The surface this antibody covers on Evasin-1, a chemokine-binding protein from the tick Rhipicephalus sanguineus, is made up of a short, charged helix, the loop after it, and neighboring strands that mix nonpolar and acidic side chains. All structures and effects on binding here are computed, not measured.

Target sequence: EDDEDYGDLGGCPFLVAENKTGYPTIVACKQDCNGTTETAPNGTRCFSIGDEGLRRMTANLPYDCPLGQCSNGDCIPKETYEVCYRRNWRDKKN

Starting antibody Fv: VH: QVQLVQSGAEVKKPGSSVKVSCKASGYTFNKYKISWVRQAPGQGLEYLGIILPRVNATNYNEKFKGRVTITADKSTSTAYMELSSLRSEDTAVYYCAREAGDTEINPNGIDVWGQGTMVTVSS VL: DVVMTQSPLSLPVTLGQPASISCRSSQSVVNEDGYIFLYWFQQRPGQSPRRLIYEGSNRDSGVPDRFSGSGSGTDFTLKISRVEAEDVGVYYCMQNLEIPATFGQGTKLEIK

This is the structural model for those sequences.
């Protein structure tokens, strides 16, 4: 049972970068929320730029983002890259 | 050590096109973006656009309304900027410049400039 | 587009004296996370621009410590503590918080 609606088990949303068509990919495999650390499942697709890298991006400008997979809370690079974007106002829903 | 070497000066008639080259050396070409900036005589700097050479992903200043095309050739480590439908107002020195290609290369923004290419559009 | 306004546009300075250049943006160039998308460039006569300061206040490699940048939000300043002959040129601020990147008009520094 792989139910995404089971929920945000006390955590907050992982930060994402998007591809050109808007497909989201997390930029870190750990998130600290409400005093607990939430980790993405092993094998989850990720960019190894981290939350800090995302926050320093110029909105809507293309970046060459290292692709990886989550392993025990770390994004392990796979020596491939994809173009990713930080979008303005994507998080209006706060 | 890091160098961006541009093609030579050009004199053009109104309505024609110009293509300026920018040959990069001293670094891994695909890890950095190349942007283009121009400077009219006695004037300030104006951003034209940028390319991520690994995949030819581009972003253009809308003010040029599709007159600018930026490309890159990975095999020769060379970026190109083509400006079409030239007007006398396009007379300027055109610079290529290097910018971080991913967020791991700090600092973000323009760090190295080419020597400039004078483009003169005579009416 | 974010408008960048520099003052003064012309700055004659006596050799050895301090210089100060202001850059004001039409909107904040600091994002919601506090990162500053503000840069300073120097263009010596007959040369292409050279980066001096990135992210508001960080000196680029090889830039003398007499150059300093400060400011936040919409108001930024480049200072030269003691002007030397080699500092003659035009200074530009730039933002890249939003596309397109935009530059100030430039401040021409001269030795009087």
């Amino acid at each position: 049972e792989d139910d995404e609606d089971y929920g945000d088990l006390g955590g907050c949303p992982f930060l994402v970068a998007e591809n050109k068509t808007g497909y989201p990919t997390i930029v870190a495999c750990k998130q600290d929320c409400n005093g607990t650390t939430e980790t993405a499942p092993n094998g989850t697709r990720c960019f190894s730029i981290g939350d800090e890298g995302l926050r320093r991006m110029t909105a809507n400008l293309p970046y060459d983002c290292p692709l990886g997979q989550c392993s025990n809370g770390d994004c392990i690079p796979k020596e491939t890259y994809e173009v990713c974007y930080r979008r303005n106002w994507r998080d209006k829903k706060n | 050590q890091v160098q961006l070497v541009q093609s030579g000066a050009e004199v053009k008639k109104p309505g024609s096109s110009v293509k300026v080259s920018c040959k990069a050396s001293g670094y891994t070409f695909n890890k950095y973006k190349i942007s283009w900036v121009r400077q009219a005589p006695g004037q300030g700097l104006e951003y034209l656009g940028i390319i991520l050479p690994r995949v030819n992903a581009t972003n253009y200043n809308e003010k040029f309304k599709g007159r600018v095309t930026i490309t890159a050739d990975k095999s020769t480590s060379t970026a190109y900027m083509e400006l079409s439908s030239l007007r006398s107002e396009d007379t300027a020195v055109y610079y290529c410049a290097r910018e971080a290609g991913d967020t791991e290369i700090n600092p973000n923004g323009i760090d190295v400039w080419g020597q400039g290419t004078m483009v003169t559009v005579s009416s | 587009d974010v408008v960048m306004t520099q003052s003064p546009l012309s700055l004659p300075v006596t050799l050895g004296q301090p210089a100060s250049i202001s850059c004001r943006s039409s909107q904040s160039v600091v994002n919601e996370d506090g990162y500053i998308f503000l840069y300073w460039f120097q263009q010596r006569p007959g040369q292409s621009p050279r980066r001096l300061i990135y992210e508001g206040s960080n000196r680029d490699s090889g830039v003398p410590d007499r150059f300093s940048g400060s400011g936040s939000g919409t108001d930024f300043t480049l200072k030269i503590s003691r002007v030397e002959a080699e500092d003659v040129g035009v200074y530009y601020c730039m933002q890249n918080l939003e596309i397109p990147a935009t530059f100030g008009q430039g401040t021409k520094l001269e030795i009087k």

Numbering is sequential along each chain, not by an antibody scheme. Antibody residues are marked heavy or light, and all others belong to the target. At the start, CDR-H2 lies against the strands around Asp64 and Val83, CDR-H3 reaches between Tyr63 and the helix, and CDR-L1 meets Arg55 and Arg56. Each design is made from the baseline, meaning the best design so far.

## Design 1: heavy R54F and N106Q

Heavy Arg54 in CDR-H2 forms a salt bridge with target Asp64 and rests against Tyr81, while heavy Asn106 in CDR-H3 hydrogen-bonds to Arg56. Relative to the baseline, the design with R54F and N106Q is predicted to bind far worse, and neither edit is kept.

The complex has no reliable pose from which to read new contacts. Phenylalanine cannot pair with an aspartate as arginine does, which is a plausible cost, but the two edits cannot be separated.

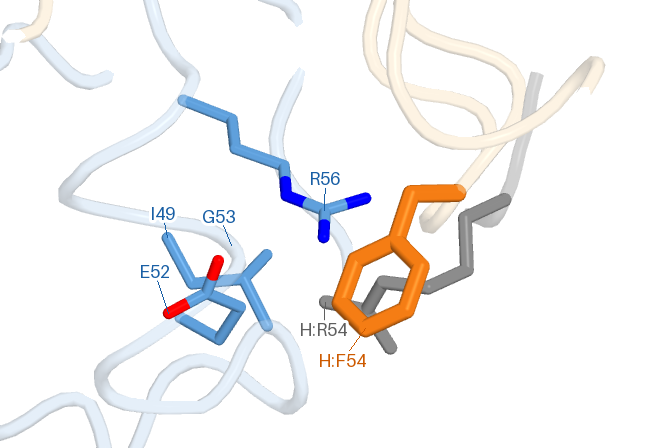
Heavy R54F, with the old binder laid onto the new pose, shows the old side chain in gray, the new one in orange, and target Ile49, Glu52, Gly53 and Arg56 in blue. These views use one predicted model apiece and draw its polar contacts as dashes; only those that persist from model to model count as bonds in the text.

## Design 2: heavy K33W and L52W

Heavy Lys33 in CDR-H1 donates a hydrogen bond to the backbone of target Pro62, and heavy Leu52 in CDR-H2 sits against Tyr63, Asp64 and Val83. As a result of K33W and L52W, predicted affinity decreases sharply. The starting design remains the baseline.

Again the antibody cannot be placed with confidence. Two indole rings may be more than this stretch of the target can accommodate, although either one could be responsible alone.

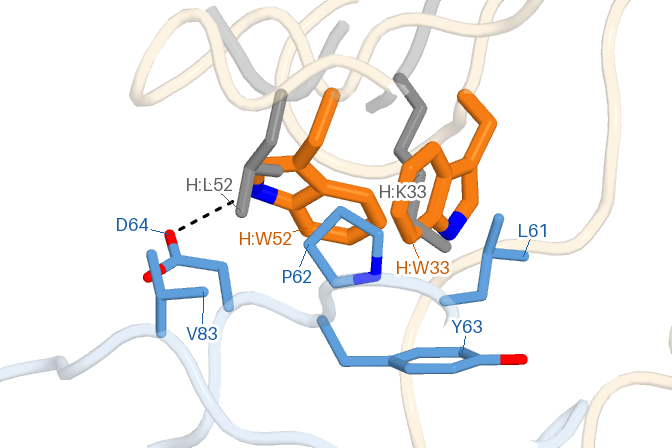
Heavy L52W and K33W are shown with target Leu61, Pro62, Tyr63, Asp64 and Val83.

## Design 3: heavy T103F, light F37D and N96Q

Heavy Thr103 in CDR-H3 touches target Gly53, Met57 and Tyr63. Light Phe37 in CDR-L1 lies against Arg56 and Met57, and light Asn96 in CDR-L3 hydrogen-bonds through its backbone to Thr58. The computed effect of T103F, F37D and N96Q together is slightly favorable, so all three enter the baseline.

Heavy Phe103 keeps the threonine's partners and extends to Ile49, Cys65 and Pro66. Light Asp37 finds no consistent partner, and light Gln96 preserves the backbone bond. Elsewhere, heavy Lys33 loses its bond to Pro62. Fuller coverage of a nonpolar patch may outweigh the losses, but a net gain does not mean that every edit helps.

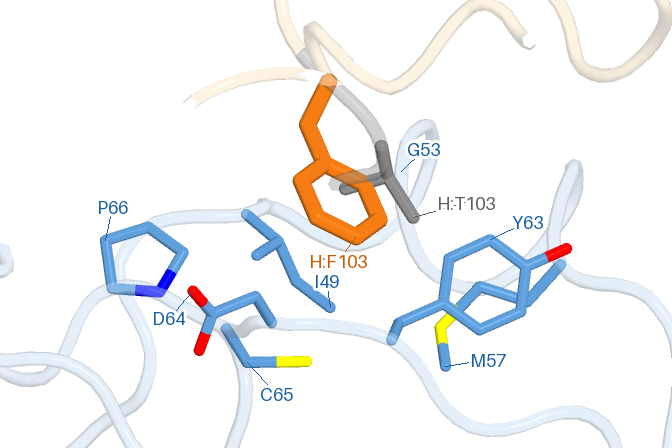
Heavy T103F is shown among target Ile49, Gly53, Met57, Tyr63, Cys65 and Pro66.

## Design 4: heavy F103V

Heavy Phe103 now spans the patch from target Ile49 and Met57 across to Pro66. The F103V substitution is predicted to be roughly neutral for affinity, and the baseline keeps phenylalanine.

Valine still reaches Ile49, Gly53, Met57 and Tyr63, giving up Cys65 and Pro66. A smaller hydrophobic group may cover enough of the patch, and hydrogen bonds gained by heavy Lys31 and heavy Lys33 could also compensate.

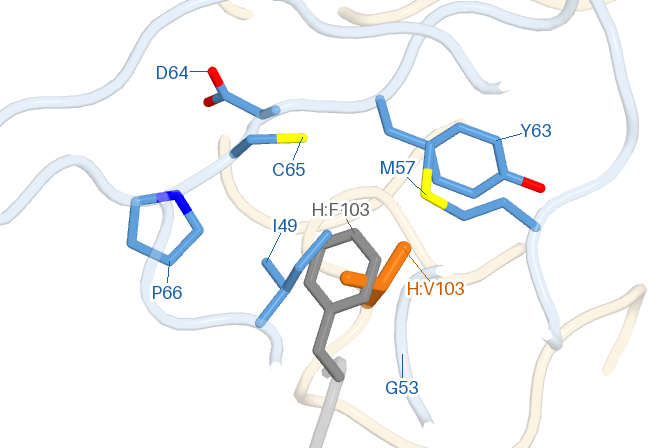
Heavy F103V is shown with target Ile49, Gly53, Met57, Tyr63, Cys65 and Pro66.

## Design 5: light N31W

Light Asn31 in CDR-L1 hydrogen-bonds to the backbone of Arg55 in the target's helix. After N31W, the modelled affinity is much lower, and the edit is dropped.

No trustworthy pose emerges. A small amide can approach a backbone closely, so a reasonable guess is that tryptophan both breaks the bond and crowds the helix.

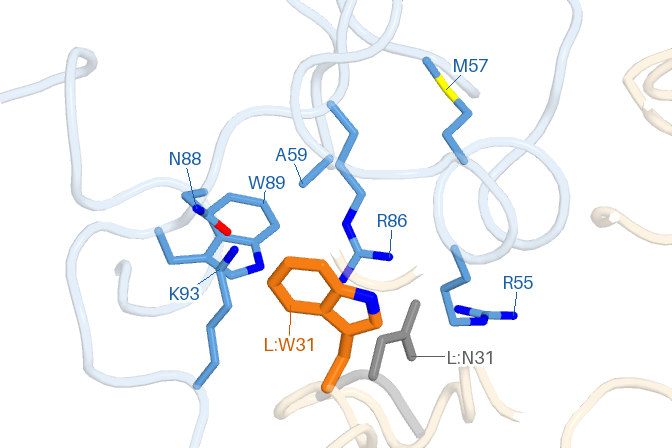
Light N31W appears with target Arg55, Met57, Ala59, Arg86 and Trp89.

## Design 6: light Y35E

Light Tyr35 in CDR-L1 leans on target Arg55 and Arg56. The Y35E variant is expected to bind less tightly than the baseline, so tyrosine stays.

Glutamate still touches both arginines and even forms a salt bridge with Arg56, but it also brings a negative charge close to Glu52. That repulsion, with the loss of the ring, probably outweighs the new pair. Before adding a charge, check all its neighbors.

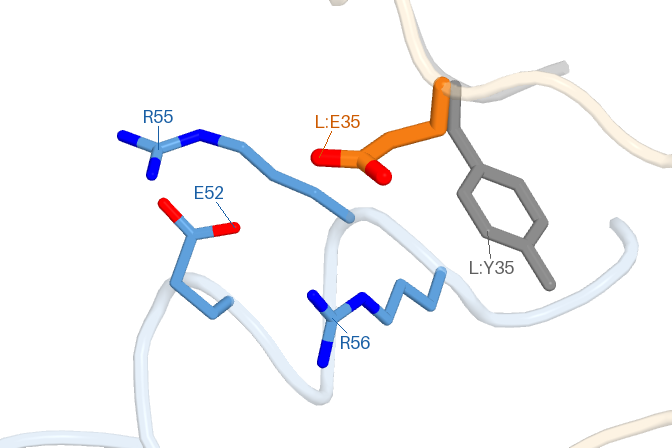
Light Y35E is shown beside target Glu52, Arg55 and Arg56.

## Design 7: heavy N106G

In the current baseline, heavy Asn106 only grazes target Arg56. Relative to that baseline, the N106G variant is predicted to bind worse, and it is not carried forward.

Glycine makes similarly marginal contact, so the direct contacts do not explain the result. Other residues shift, with heavy Leu52 leaving Val83 and heavy Phe103 trading Cys65 for Arg56. Glycine's flexibility may unsettle CDR-H3.

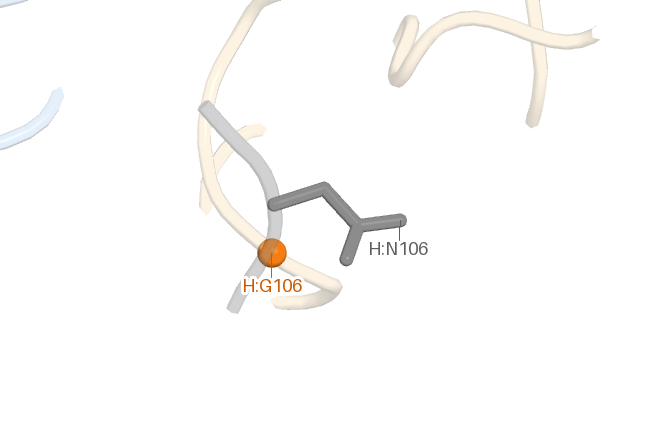
Heavy N106G is shown with no target residue close enough to be drawn.

## Design 8: heavy F103T

This edit returns heavy Phe103, on the patch around target Ile49, Met57 and Tyr63, to its original threonine. With F103T, computed affinity decreases, and phenylalanine is retained.

Here threonine makes no lasting contact with the target. Valine is about the same size and is tolerated, which suggests that nonpolar character matters more than bulk. The reversal also points to heavy T103F as the useful edit in design 3.

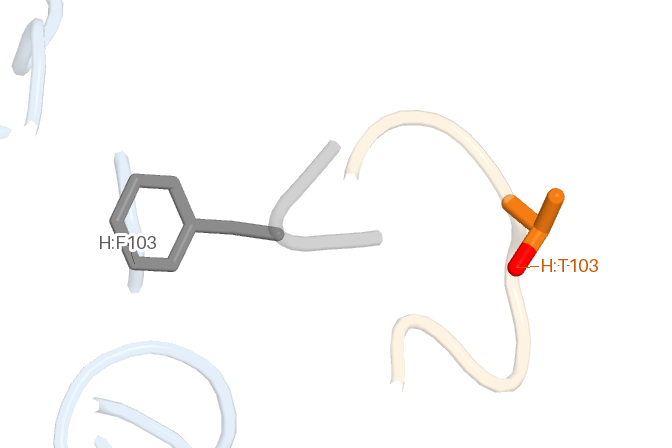
Heavy F103T is shown with the old binder laid onto the new pose and no target residue near enough to draw.

## Design 9: heavy A57V and light Q96N

Heavy Ala57 in CDR-H2 has no stable target contact in the baseline, and light Gln96 bonds through its backbone to Thr58. The predicted effect of A57V with Q96N is favorable, and both join the baseline.

Heavy Val57 reaches Pro62 and Val83, while the restored light Asn96 makes the same backbone bond as before. Heavy Lys33 also settles against Tyr63, and heavy Arg54 against Asp64. The valine's added nonpolar contact is an appealing explanation, but neither edit is tested alone.

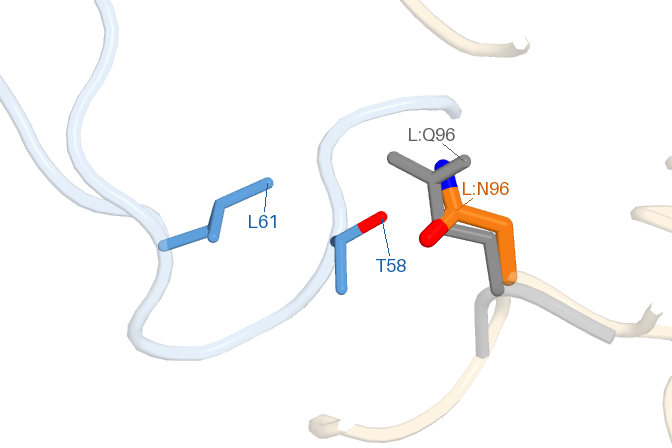
Light Q96N is shown with target Thr58 and Leu61.

## Design 10: heavy L52W

Heavy Leu52 contacts target Pro62, Tyr63, Asp64 and Val83. The L52W substitution, this time by itself, greatly reduces predicted affinity and is discarded.

Tryptophan holds on to Pro62, Tyr63 and Asp64 but loses Val83, and nearby heavy Arg54 no longer nestles against Asp64 and Tyr81. The ring seems too large for CDR-H2 to sit closely on the strands. This edit could have been enough to sink design 2, though that does not clear heavy K33W.

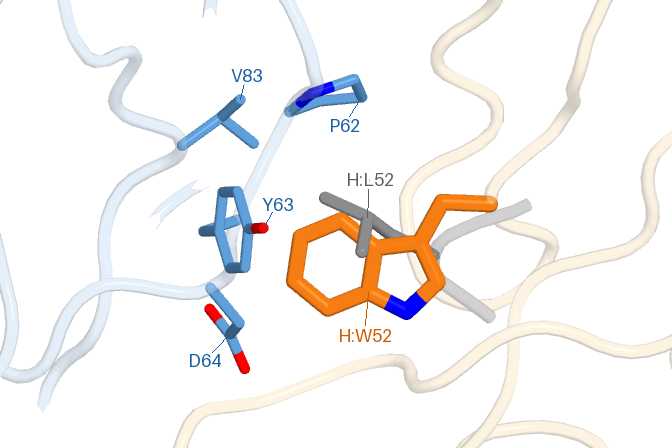
Heavy L52W is shown against target Pro62, Tyr63, Asp64 and Val83.

## Design 11: light Y35H

In this baseline, light Tyr35 hydrogen-bonds to target Glu52 and rests on Arg56. After Y35H, the modelled affinity is about the same, and the baseline is unchanged.

Histidine lies against Arg55 and Arg56 without the bond to Glu52, while light Glu32 gains hydrogen bonds to Trp89. Taken with the glutamate result, this suggests that the site suits a ring with no negative charge and that the tyrosine hydroxyl is dispensable.

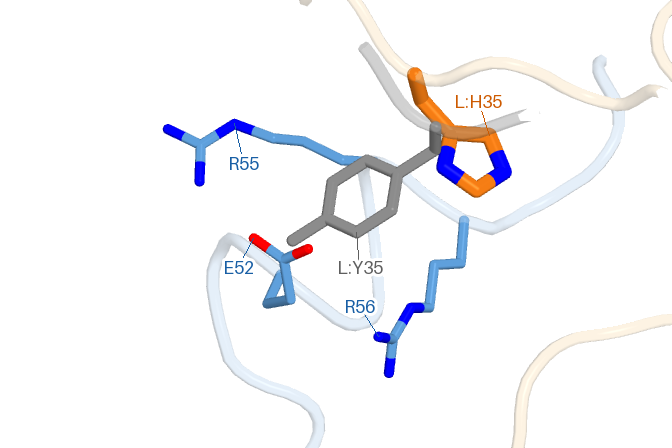
Light Y35H appears next to target Glu52, Arg55 and Arg56.

## Design 12: heavy L52I

This edit moves the branch point of heavy Leu52, which lies on target Pro62, Tyr63, Asp64 and Val83, one carbon nearer the backbone. The L52I variant is predicted to bind more tightly than the baseline and replaces it.

Isoleucine touches the same residues. Heavy Lys33 regains its hydrogen bond to the Pro62 backbone, while heavy Arg54 loses some contact with Asp64. The contacts alone do not settle the cause, but a subtly better shape at the same volume would agree with the poor showing of tryptophan.

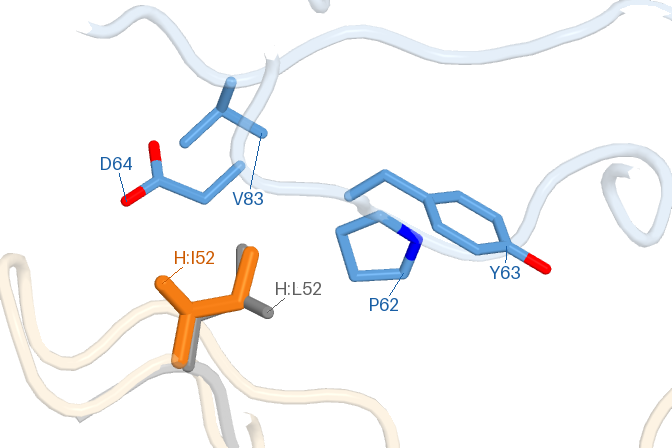
Heavy L52I is shown with target Pro62, Tyr63, Asp64 and Val83.

## Design 13: light D37F

Light Asp37, inherited from design 3, makes only glancing contact with target Arg56. Relative to the baseline, the D37F variant is expected to bind slightly better, so the original phenylalanine is carried forward.

The ring again covers Arg56 and Met57, although light Asn96 loses a hydrogen bond to Thr58. An aromatic face on arginine and methionine appears to be worth more than an opposite charge that hardly reaches. Light F37D was likely a small liability carried along with a helpful edit.

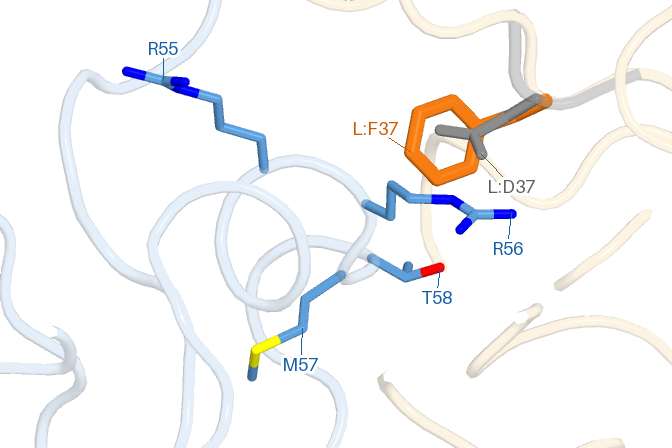
Light D37F is shown with target Arg55, Arg56, Met57 and Thr58.

## Design 14: heavy K33N and F103T

Heavy Lys33 bonds to the backbone of target Pro62 and touches Tyr63, while heavy Phe103 covers Ile49, Gly53, Met57, Tyr63 and Pro66. As a result of K33N and F103T, expected affinity decreases, and neither is kept.

The shorter heavy Asn33 just brushes Pro62. Heavy Thr103 stays on Tyr63 and hydrogen-bonds to the Gly53 backbone and, through its own backbone, to Arg56, but it leaves Ile49, Met57 and Pro66. The new polar bonds apparently fail to repay what is lost. That agrees with design 8, while the share due to K33N is unknown.

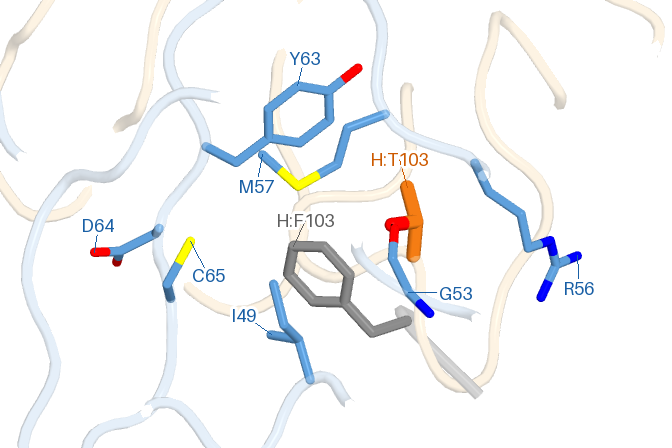
Heavy F103T is shown among target Ile49, Gly53, Arg56, Met57 and Tyr63.

## Design 15: light D33Y

Light Asp33 in CDR-L1 sits against target Arg55 and forms a salt bridge with Arg86. The computed effect of D33Y on binding is slightly favorable, and the edit is kept.

Tyrosine stays on Arg55 and gives up the salt bridge with no new partner, so the contacts do not account for the gain. Possibly the ring lies well along the arginine, and the lost charge matters little because light Glu32 still pairs with Arg86.

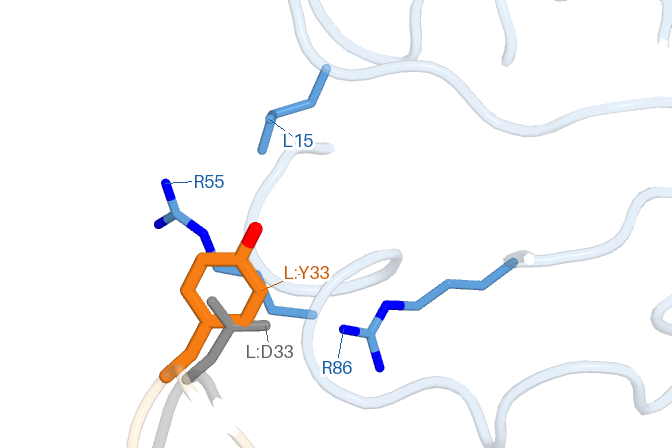
Light D33Y is shown with target Leu15, Arg55 and Arg86.

## The best design

Design 15 is the best overall. It differs from the start by heavy L52I, A57V and T103F and light D33Y, and it is predicted to bind far better, with a confidently modelled interface.

Final sequence: VH: QVQLVQSGAEVKKPGSSVKVSCKASGYTFNKYKISWVRQAPGQGLEYLGIIIPRVNVTNYNEKFKGRVTITADKSTSTAYMELSSLRSEDTAVYYCAREAGDFEINPNGIDVWGQGTMVTVSS VL: DVVMTQSPLSLPVTLGQPASISCRSSQSVVNEYGYIFLYWFQQRPGQSPRRLIYEGSNRDSGVPDRFSGSGSGTDFTLKISRVEAEDVGVYYCMQNLEIPATFGQGTKLEIK

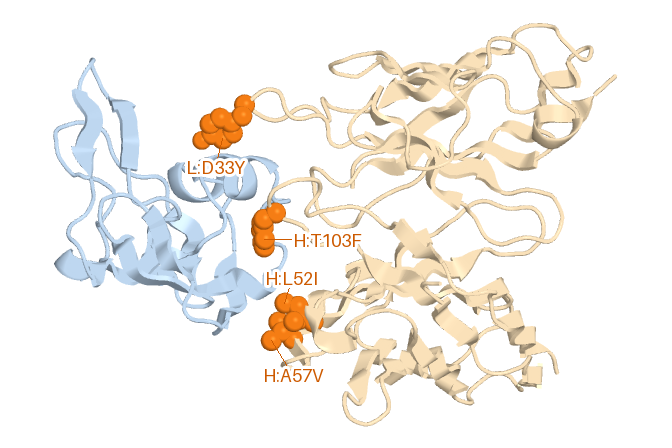
The whole final complex is shown with the target in pale blue, the binder in pale orange, and the side chains that differ from the start as orange spheres.

## What Evasin-1 wants from a binder

On the heavy chain, the predictions favor nonpolar side chains that fit their sites. Heavy 103 does better with phenylalanine or valine than with threonine on the patch around target Ile49, Met57 and Tyr63. Over Pro62 and Val83, the predictions favor isoleucine at heavy 52 and, less certainly, valine at heavy 57. Polar contacts surround these: heavy Lys33 to the Pro62 backbone, heavy Arg54 to Asp64, and heavy Asn108 to Arg56 and Tyr63, though none is tested alone.

On the light chain, the predictions favor rings against target Arg55 and Arg56, with tyrosine or histidine at light 35 and, by slight margins, tyrosine at light 33 and phenylalanine at light 37. They also favor keeping the small light Asn31 at the helix backbone. The best design retains salt bridges from light Glu32 to Arg86 and from light Glu55 to Arg56.

The predictions argue against tryptophan at heavy 52 or light 31, glycine at heavy 106, and a negative charge at light 35, where target Glu52 lies close to the arginines.